Substitutions in an antibody Fv against the sulfurtransferase GlpE

A glutamate on a surface loop was the most distinctive residue of this site, touched by all three heavy-chain CDRs of the starting antibody. The target was the thiosulfate sulfurtransferase GlpE from Jeotgalicoccus, and the site combined that acidic loop with a neighbouring helical surface of hydrophobic and charged residues. All structures and binding effects here came from computation rather than experiment.

Target sequence: MEVNINEVKNLLKEENVEILDVREPQELVDDGYIEGTHHIPMSEFDVETVPLDKSKKYYVMCLAGGRSARVVEYMEKCGFDATNLEGGIKAYTGEKLYK

Starting Fv: VH: EVQLQQSGAELVKPGASVKLSCTASGFTLEVHNIHWVKQRPEQGLEWIGRILYFLGTAKYDPKFQGKATITADTSSNTAYLQLSSLTSEDTAVYYCARFKDEAYWGQGTTLTVSS VL: DIVLTQSQKFMSTSVGDRVSVTCKASQNIGNRLAWYQQKPGQSPKALIYSGKNRFSGVPDRFTGSGSGTDFTLTISNVQSEDLAEYFCQQGYEPPYTFGGGTKLEIK

The two are predicted to dock like this:
């Protein structure tokens, strides 16, 4: 199941929801990031070390949705509730922050 | 039921390479990382590394960089540990394991490196 | 690398006693510590994960405690079958290092 990236501001208001940005650190510098998201690079995404909570609903984003879809598939196989944010930062029309 | 079945004992000559196997049943390598651990009586337990199938990458203790290569084959649900340029220091029991709240250890594989 | 120190290499006790095996981490690892039992000639068996959580099938006389840097495995009402070596392992960050082990002897 996918949700459009431009729903992210509404999702951030929801109880028990977390948004994961799985881009590499330099991409946040170059392309900006969305306030309120948690940054966990895909290259370091190992459920044995990343403190994820199975009671939460996760939405996952990257540049355009490809990498985040792979992360969602992995998270679901590990028993987490995860949904891909379609379009990624590239399709996001709201305000971005820069580092 | 979870099981980790390791390949049989190996007797090899110095300078050779060996590939040890660890076949999982009751779970898939797509979900649980397989870790490799070396045990020698005087050196205790040493973590070698693990394979993360999701990324197709292995992470190693620096002491084993260049010595160990960890791979996995999901079609056979089997992880592998290859050890190269064997010396007497590589003589040990090698375990595969998964960790955390569902930890389980294979039975171990004895490797003897002798001329 | 995170160093785990088990200061007692050998401990001797009697059936019915209480014994504590300690493990000290070189840095704060939260609750990311596991305990294993290895009987002679066998592979390690998991006892405790996340510092205090007992694995299924582990007798409740085995208790894990501690967090941060100081961890303890307590064996109450020691039984003859508890003759083993006990190892701690940190799961906080790679390399996932082990303590040096504590050999428990039963008189």
């Amino acid at each position: 199941m996918e949700v459009n990236i431009n729903e992210v501001k509404n999702l951030l208001k929801e109880e028990n929801v977390e948004i994961l940005d799985v881009r590499e650190p330099q991409e946040l510098v170059d392309d900006g990031y969305i306030e309120g998201t948690h940054h966990i690079p895909m290259s370091e995404f190992d459920v044995e070390t990343v403190p994820l909570d199975k009671s939460k609903k996760y939405y996952v984003m990257c540049l355009a949705g490809g990498r985040s879809a792979r992360v969602v598939e992995y998270m679901e196989k590990c028993g987490f509730d995860a949904t891909n944010l379609e379009g990624g930062i590239k399709a996001y029309t709201g305000e971005k922050l820069y580092k | 039921e979870v099981q980790l079945q390791q390949s049989g004992a190996e007797l090899v000559k110095p300078g050779a390479s060996v590939k040890l196997s660890c076949t999982a049943s009751g779970f898939t390598l797509e979900v649980h990382n397989i870790h490799w651990v070396k045990q020698r009586p005087e050196q205790g337990l040493e973590w070698i590394g693990r394979i993360l199938y999701f990324l197709g990458t292995a992470k190693y203790d620096p002491k084993f960089q260049g010595k160990a290569t960890i791979t996995a084959d999901t079609s056979s649900n089997t992880a592998y540990l290859q050890l190269s340029s064997l010396t007497s220091e590589d003589t040990a029991v090698y375990y595969c394991a998964r960790f955390k709240d569902e930890a389980y250890w294979g039975q171990g594989t004895t490797l003897t490196v002798s001329s | 690398d995170i160093v785990l120190t088990q200061s007692q290499k050998f401990m001797s006790t009697s059936v019915g006693d209480r014994v504590s095996v300690t493990c000290k981490a070189s840095q704060n690892i939260g609750n990311r510590l596991a305990w294993y039992q290895q009987k002679p000639g066998q592979s390690p068996k998991a006892l405790i994960y996340s510092g205090k959580n007992r694995f299924s099938g582990v007798p409740d006389r085995f208790t894990g405690s501690g967090s941060g840097t100081d961890f303890t495995l307590t064996i109450s009402n020691v039984q003859s079958e508890d003759l083993a070596e006990y190892f701690c392992q940190q799961g906080y960050e790679p390399p996932y290092t082990f303590g040096g082990g504590t050999k428990l002897e039963i008189k």

Numbering runs sequentially along each chain and follows no antibody scheme. Antibody residues are marked heavy or light.

At the start, that glutamate, target Glu48, took hydrogen bonds from heavy Asn33 and heavy His35, while target Asp46 formed a salt bridge with heavy Arg50. Heavy Leu52, Phe54 and Leu55 covered the helical surface around target Met42 and Tyr74.

Trial 1. Heavy K100R, in CDR-H3, was predicted to improve binding. The lysine had rested against target Glu48 and hydrogen-bonded to its backbone. Arginine gave up that bond but lay across target Val47, Glu48 and Cys78. It came close to the like charge of target Lys54, which also gained a salt bridge with heavy Asp101. The broader packing and new ion pair probably outweighed the costs, and this variant became the current lead.

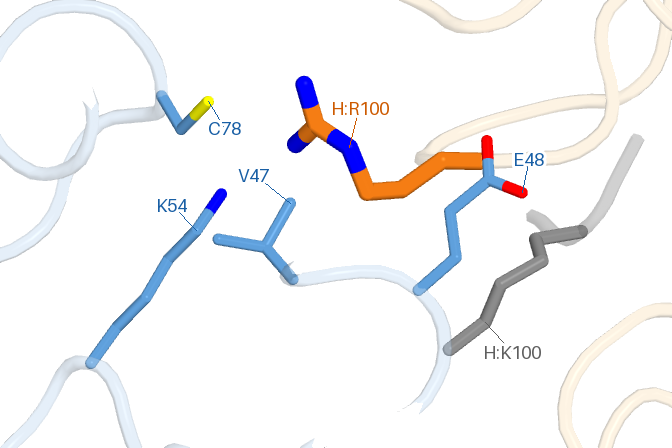
Heavy K100R beside target Val47, Glu48, Lys54 and Cys78, with the old side chain gray, the new one orange and target residues blue. Throughout, dashed lines are the polar contacts of just the one model drawn; the text goes by what most predictions agree on, which may be fewer bonds.

Trial 2. Light E93Q/P94Y, in CDR-L3, improved predicted binding. Neither original residue had held a steady contact. Light Gln93 only grazed target Thr49, whereas light Tyr94 hydrogen-bonded to target Asp46 and packed against both Asp46 and Thr49. Nearby, light Tyr96 switched its hydrogen bond from target Thr49 to Glu48. The new ring looked the likelier contributor, though this trial could not separate the two substitutions. Both were carried forward.

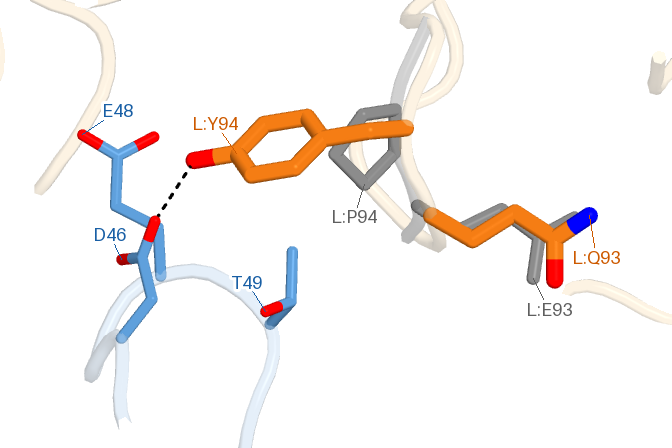
Light E93Q/P94Y with target Asp46, Glu48 and Thr49.

Trial 3. With heavy L55Y, in CDR-H2, binding was predicted to be impaired. Leucine had contacted target Met42 and Ser43, while tyrosine contacted Met42, Arg70 and Tyr74. Heavy Phe54 also moved from target Met42 and Val71 toward Glu73 and Lys77. The contacts gave no clear cause, but a large ring with a polar tip may have suited this spot less well than a branched aliphatic chain. Leucine stayed.

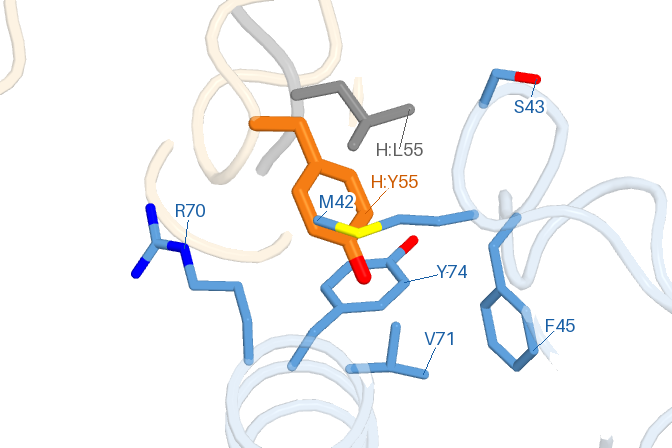
Heavy L55Y among target Met42, Ser43, Arg70 and Tyr74.

Trial 4. Heavy V31T with light K52S left predicted binding about the same. In CDR-H1, valine had touched target Lys77 and Cys78, and the similarly shaped but more polar threonine kept only Lys77. Light position 52, in CDR-L2, made no lasting contact with either side chain. Neither substitution was kept.

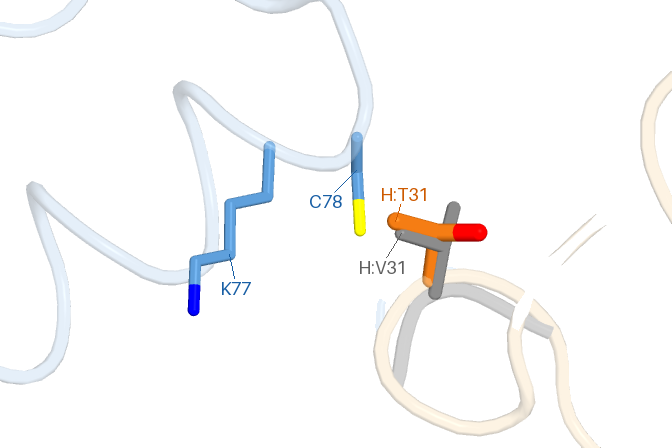
Heavy V31T next to target Lys77 and Cys78.

Trial 5. The CDR-H2 pair heavy L52A/F54Y was predicted to impair binding. Alanine lost the leucine's packing against target Asp46 and Tyr74. The phenylalanine had spanned target Met42, Arg70, Val71 and Tyr74, but its replacement reached only Tyr74. Thinner hydrophobic coverage was a plausible cause, although neither substitution could be blamed individually. The current lead stood.

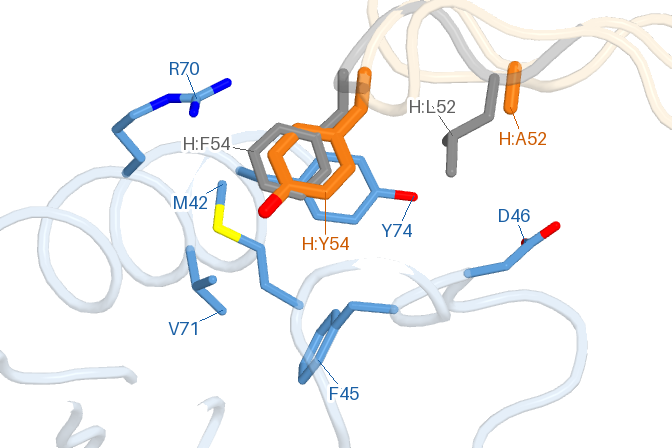
Heavy L52A/F54Y with target Met42, Asp46, Arg70, Val71 and Tyr74.

Trial 6. Combining heavy R50Y with light Y96N impaired predicted binding. In CDR-H2, the salt bridge to target Asp46 became a hydrogen bond from a neutral side chain. The short light Asn96 lost the tyrosine's bond to target Glu48, and heavy Leu52 came off target Tyr74. A new backbone hydrogen bond between heavy Asn33 and target Glu48 apparently did not compensate, and the pair was dropped.

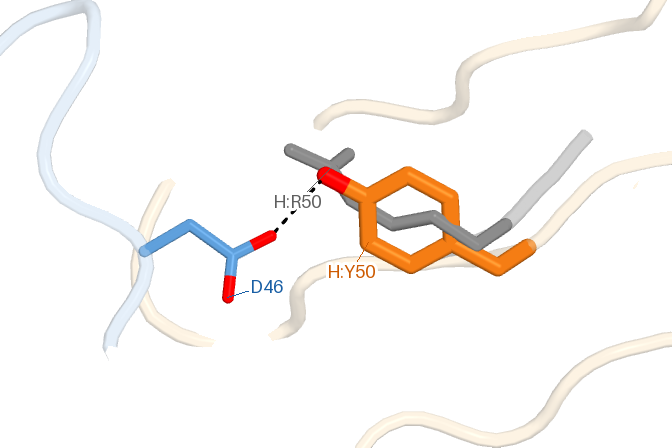
Heavy R50Y beside target Asp46.

Trial 7. Light Q93E/Y96F made little difference to predicted binding. Light residue 93 just brushed target Thr49 as either glutamine or glutamate. Light Phe96, lacking a hydroxyl, lost the bond to target Glu48 and leaned on Thr49, while heavy Asn33 gained a backbone hydrogen bond with that glutamate. This suggested that light Gln93 had contributed little in trial 2. The current lead was retained.

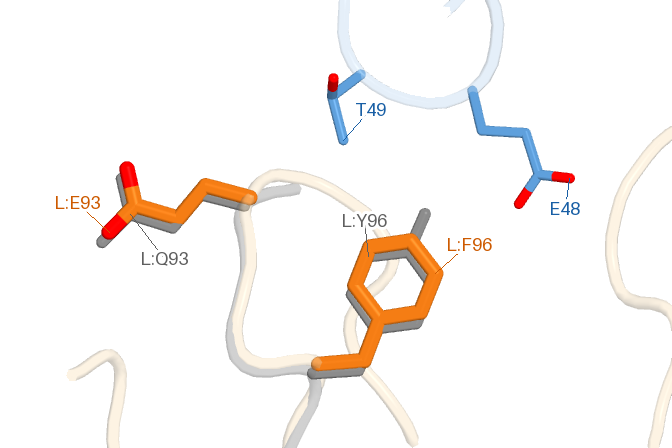
Light Q93E/Y96F near target Glu48 and Thr49.

Trial 8. For light G91R/Y94T, both in CDR-L3, the prediction was impaired binding. Glycine had been at the edge of target Glu48, and arginine found no stable partner. Threonine lost the tyrosine's hydrogen bond to target Asp46 and its packing against Asp46 and Thr49. Light Tyr96 also lost its bond to target Glu48, so CDR-L3 seemed to have largely let go of the acidic loop. The pair was discarded.

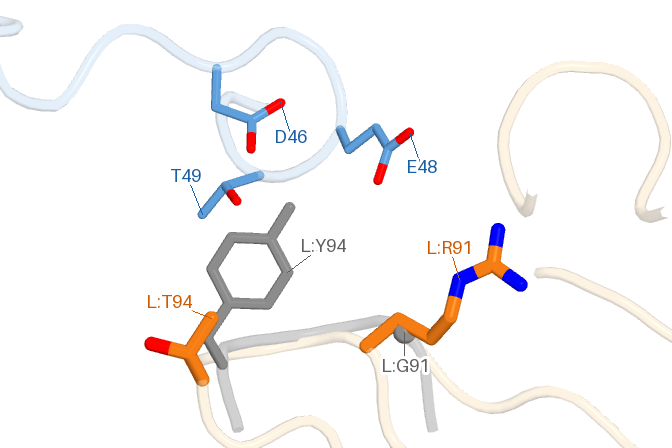
Light G91R/Y94T with target Asp46, Glu48 and Thr49.

Trial 9. Light G51A/G91R was predicted to leave binding essentially unchanged. Light position 51, in CDR-L2, had no steady contact before or after, and light Arg91 skimmed target Glu48 much as glycine had. Tolerance of the arginine here pointed toward light Y94T as the trouble in trial 8. Nothing was carried forward.

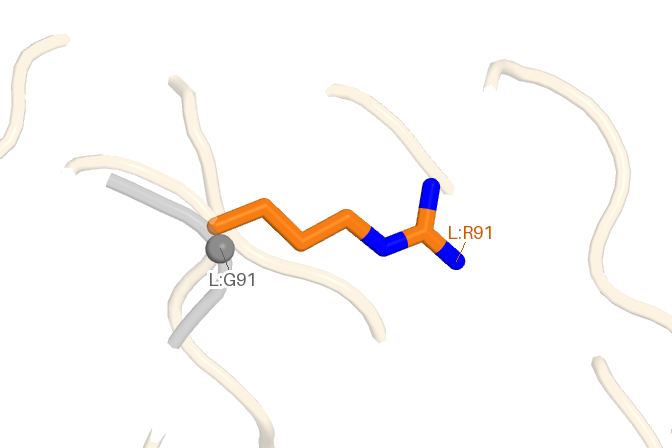
Light G91R, with no target residue close enough to draw.

Trial 10. Heavy E30Y, in CDR-H1, had no appreciable effect on predicted binding. A salt bridge with target Lys77 was exchanged for packing against target Tyr74 and Lys77. Lysine offers both a charged tip and a hydrocarbon stem, and the two ways of engaging this patch may have been worth about the same. Glutamate remained.

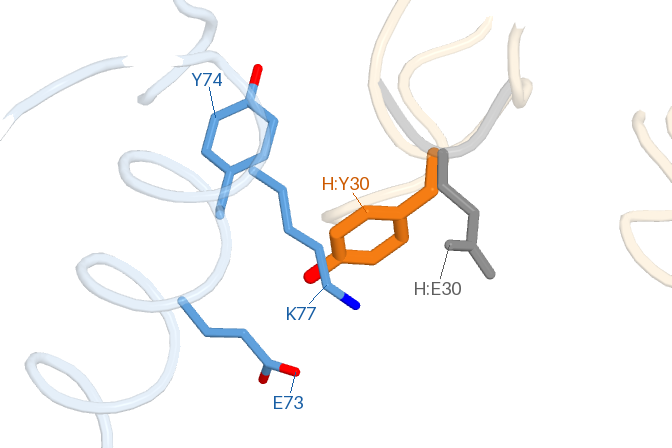
Heavy E30Y alongside target Glu73, Tyr74 and Lys77.

Trial 11. Heavy F54Y/L55Y was predicted to impair binding. Heavy Tyr54 left target Met42, Arg70 and Val71, hydrogen-bonded to Glu73, and lay against Glu73, Tyr74 and Lys77. Heavy Tyr55 kept target Met42 and traded Ser43 for Phe45 and Tyr74, while heavy Val31 lost target Cys78. Since heavy L55Y had been unfavorable alone, this showed only that a second tyrosine and its hydrogen bond did not rescue it. Both were set aside.

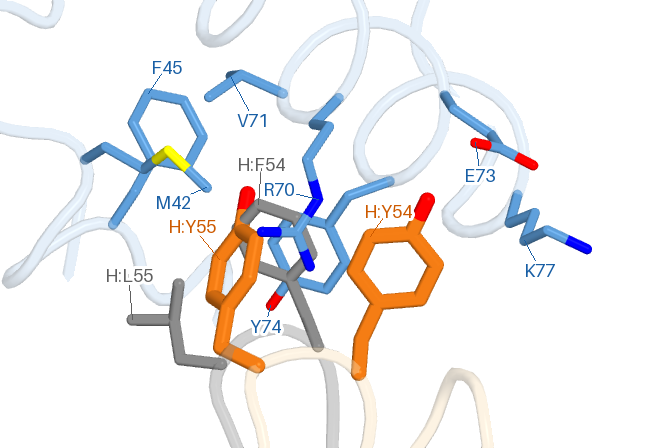
Heavy F54Y/L55Y among target Met42, Phe45, Glu73, Tyr74 and Lys77.

Trial 12. After light Y94F/Y96F, predicted binding held roughly steady. Removing the hydroxyls removed the hydrogen bonds to target Asp46 and Glu48, but both rings sat against target Thr49. Compared with threonine in trial 8, this suggested that the ring at light position 94 mattered more than its hydroxyl. Surface hydrogen bonds often add little because water can supply them too. The current lead kept its tyrosines.

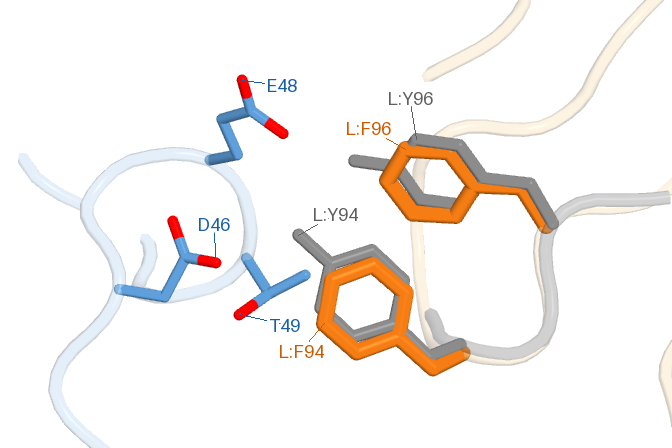
Light Y94F/Y96F beside target Asp46, Glu48 and Thr49.

Trial 13. On its own, light G91R was predicted to be about neutral for binding. Arginine, like glycine, made only glancing contact with target Glu48, so a positive charge near the acidic loop did not by itself create a salt bridge. The result strengthened the case against light Y94T in trial 8, and glycine stayed.

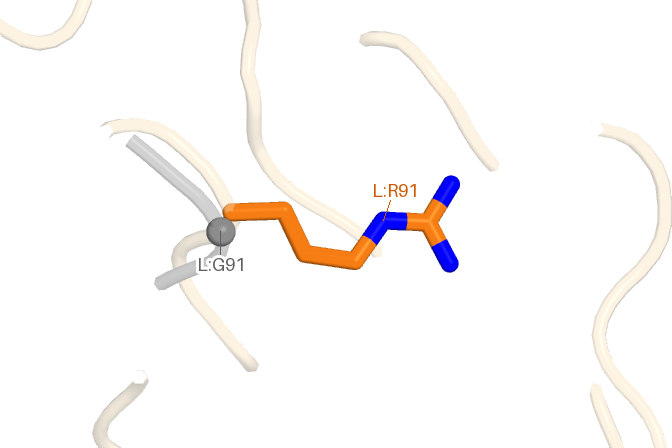
Light G91R, without any target residue in drawing range.

Trial 14. Light G91Y/Y96N left modelled binding much as it was. Light Tyr91 scarcely reached target Glu48, as with glycine, and light Asn96 lost the tyrosine's hydrogen bond to it. Because the asparagine was tolerated here, losing the heavy Arg50 salt bridge became the likelier explanation for trial 6. The current lead did not change.

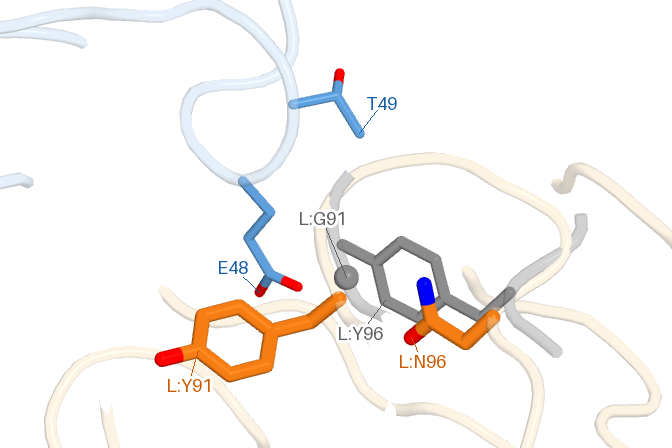
Light G91Y/Y96N near target Glu48 and Thr49.

Trial 15. Heavy L52F/F54I was predicted to impair binding severely. Heavy Phe52 kept target Tyr74 and swapped Asp46 for Phe45. Heavy Ile54 held only target Tyr74, giving up Met42, Arg70 and Val71. Heavy Val31 also lost target Cys78, although heavy Glu30 gained packing against target Lys77. Both replacements were hydrophobic, so shape and the placement of the ring probably mattered beyond greasiness alone. The pair was rejected.

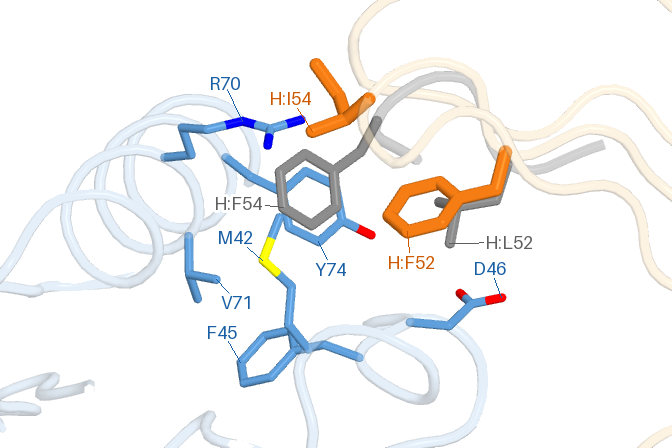
Heavy L52F/F54I with target Met42, Phe45, Asp46, Arg70, Val71 and Tyr74.

Trial 16. Heavy H32Y/A58Q, in CDR-H1 and CDR-H2 respectively, was predicted to improve binding. Neither position contacted the target steadily before or after, but their neighbours shifted. Heavy Val31 gained target Tyr74, heavy Leu52 left target Asp46, and heavy Phe54 moved from target Met42 and Val71 to Glu73 and Lys77. An indirect effect on loop shape was possible. However, the same phenylalanine shift had accompanied a loss in trial 3, so the contacts did not explain the gain. Both substitutions joined the current lead.

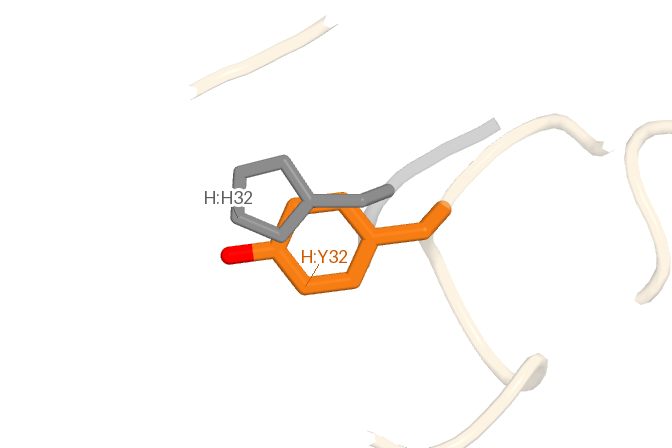
Heavy H32Y, with no target residue near enough to show.

Trial 17. Heavy K59Y with light Y96I produced no real change in predicted binding. In CDR-H2, the lysine's salt bridge with target Glu44 gave way to tyrosine packing against the same residue. Light Ile96 lost the contacts with target Glu48 and Thr49. Heavy Asn33 and Leu52 picked up packing against target Asp46, while heavy Leu55 lost target Phe45 and heavy Arg100 lost target Cys78. Gains and losses may have cancelled, and neither substitution was adopted.

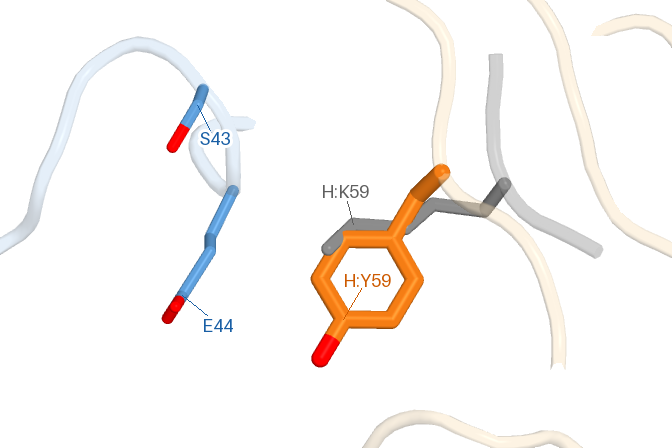
Heavy K59Y next to target Ser43 and Glu44.

The best design overall came from trial 16 and carried heavy H32Y/A58Q/K100R and light E93Q/P94Y. It was predicted to bind far better than the starting Fv, and its interface was modelled with confidence.

Final Fv: VH: EVQLQQSGAELVKPGASVKLSCTASGFTLEVYNIHWVKQRPEQGLEWIGRILYFLGTQKYDPKFQGKATITADTSSNTAYLQLSSLTSEDTAVYYCARFRDEAYWGQGTTLTVSS VL: DIVLTQSQKFMSTSVGDRVSVTCKASQNIGNRLAWYQQKPGQSPKALIYSGKNRFSGVPDRFTGSGSGTDFTLTISNVQSEDLAEYFCQQGYQYPYTFGGGTKLEIK

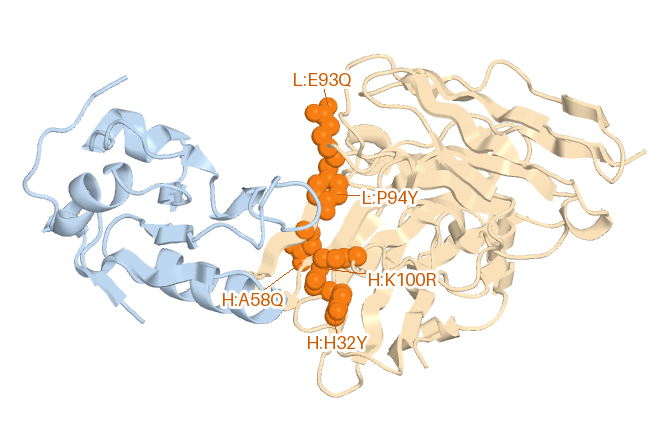
The whole final complex, with the target pale blue, the antibody pale orange and side chains that differ from the start as orange spheres.

At the target's acidic loop, the predictions favored well-placed arginines backed by aromatic packing. Arginine did better than lysine at heavy 100, where it covered target Val47, Glu48 and Cys78, and heavy Arg50 appeared worth keeping opposite target Asp46. Heavy Asn33 and His35 supplied hydrogen bonds to the loop but were never varied. Light position 94 seemed to need an aromatic ring, with or without a hydroxyl. Light 96 tolerated several side chains, and adding bulk or charge at light 91 brought no benefit.

On the helical surface around target Tyr74, the predictions favored leucine, phenylalanine and leucine at heavy 52, 54 and 55, with heavy Tyr32 and Gln58 helping as a pair from outside the direct contacts. The changes they argued against were tyrosine at heavy 55, reshaping heavy 52 and 54 together and, less certainly, removing the charge at heavy 50 or putting a small side chain at light 94.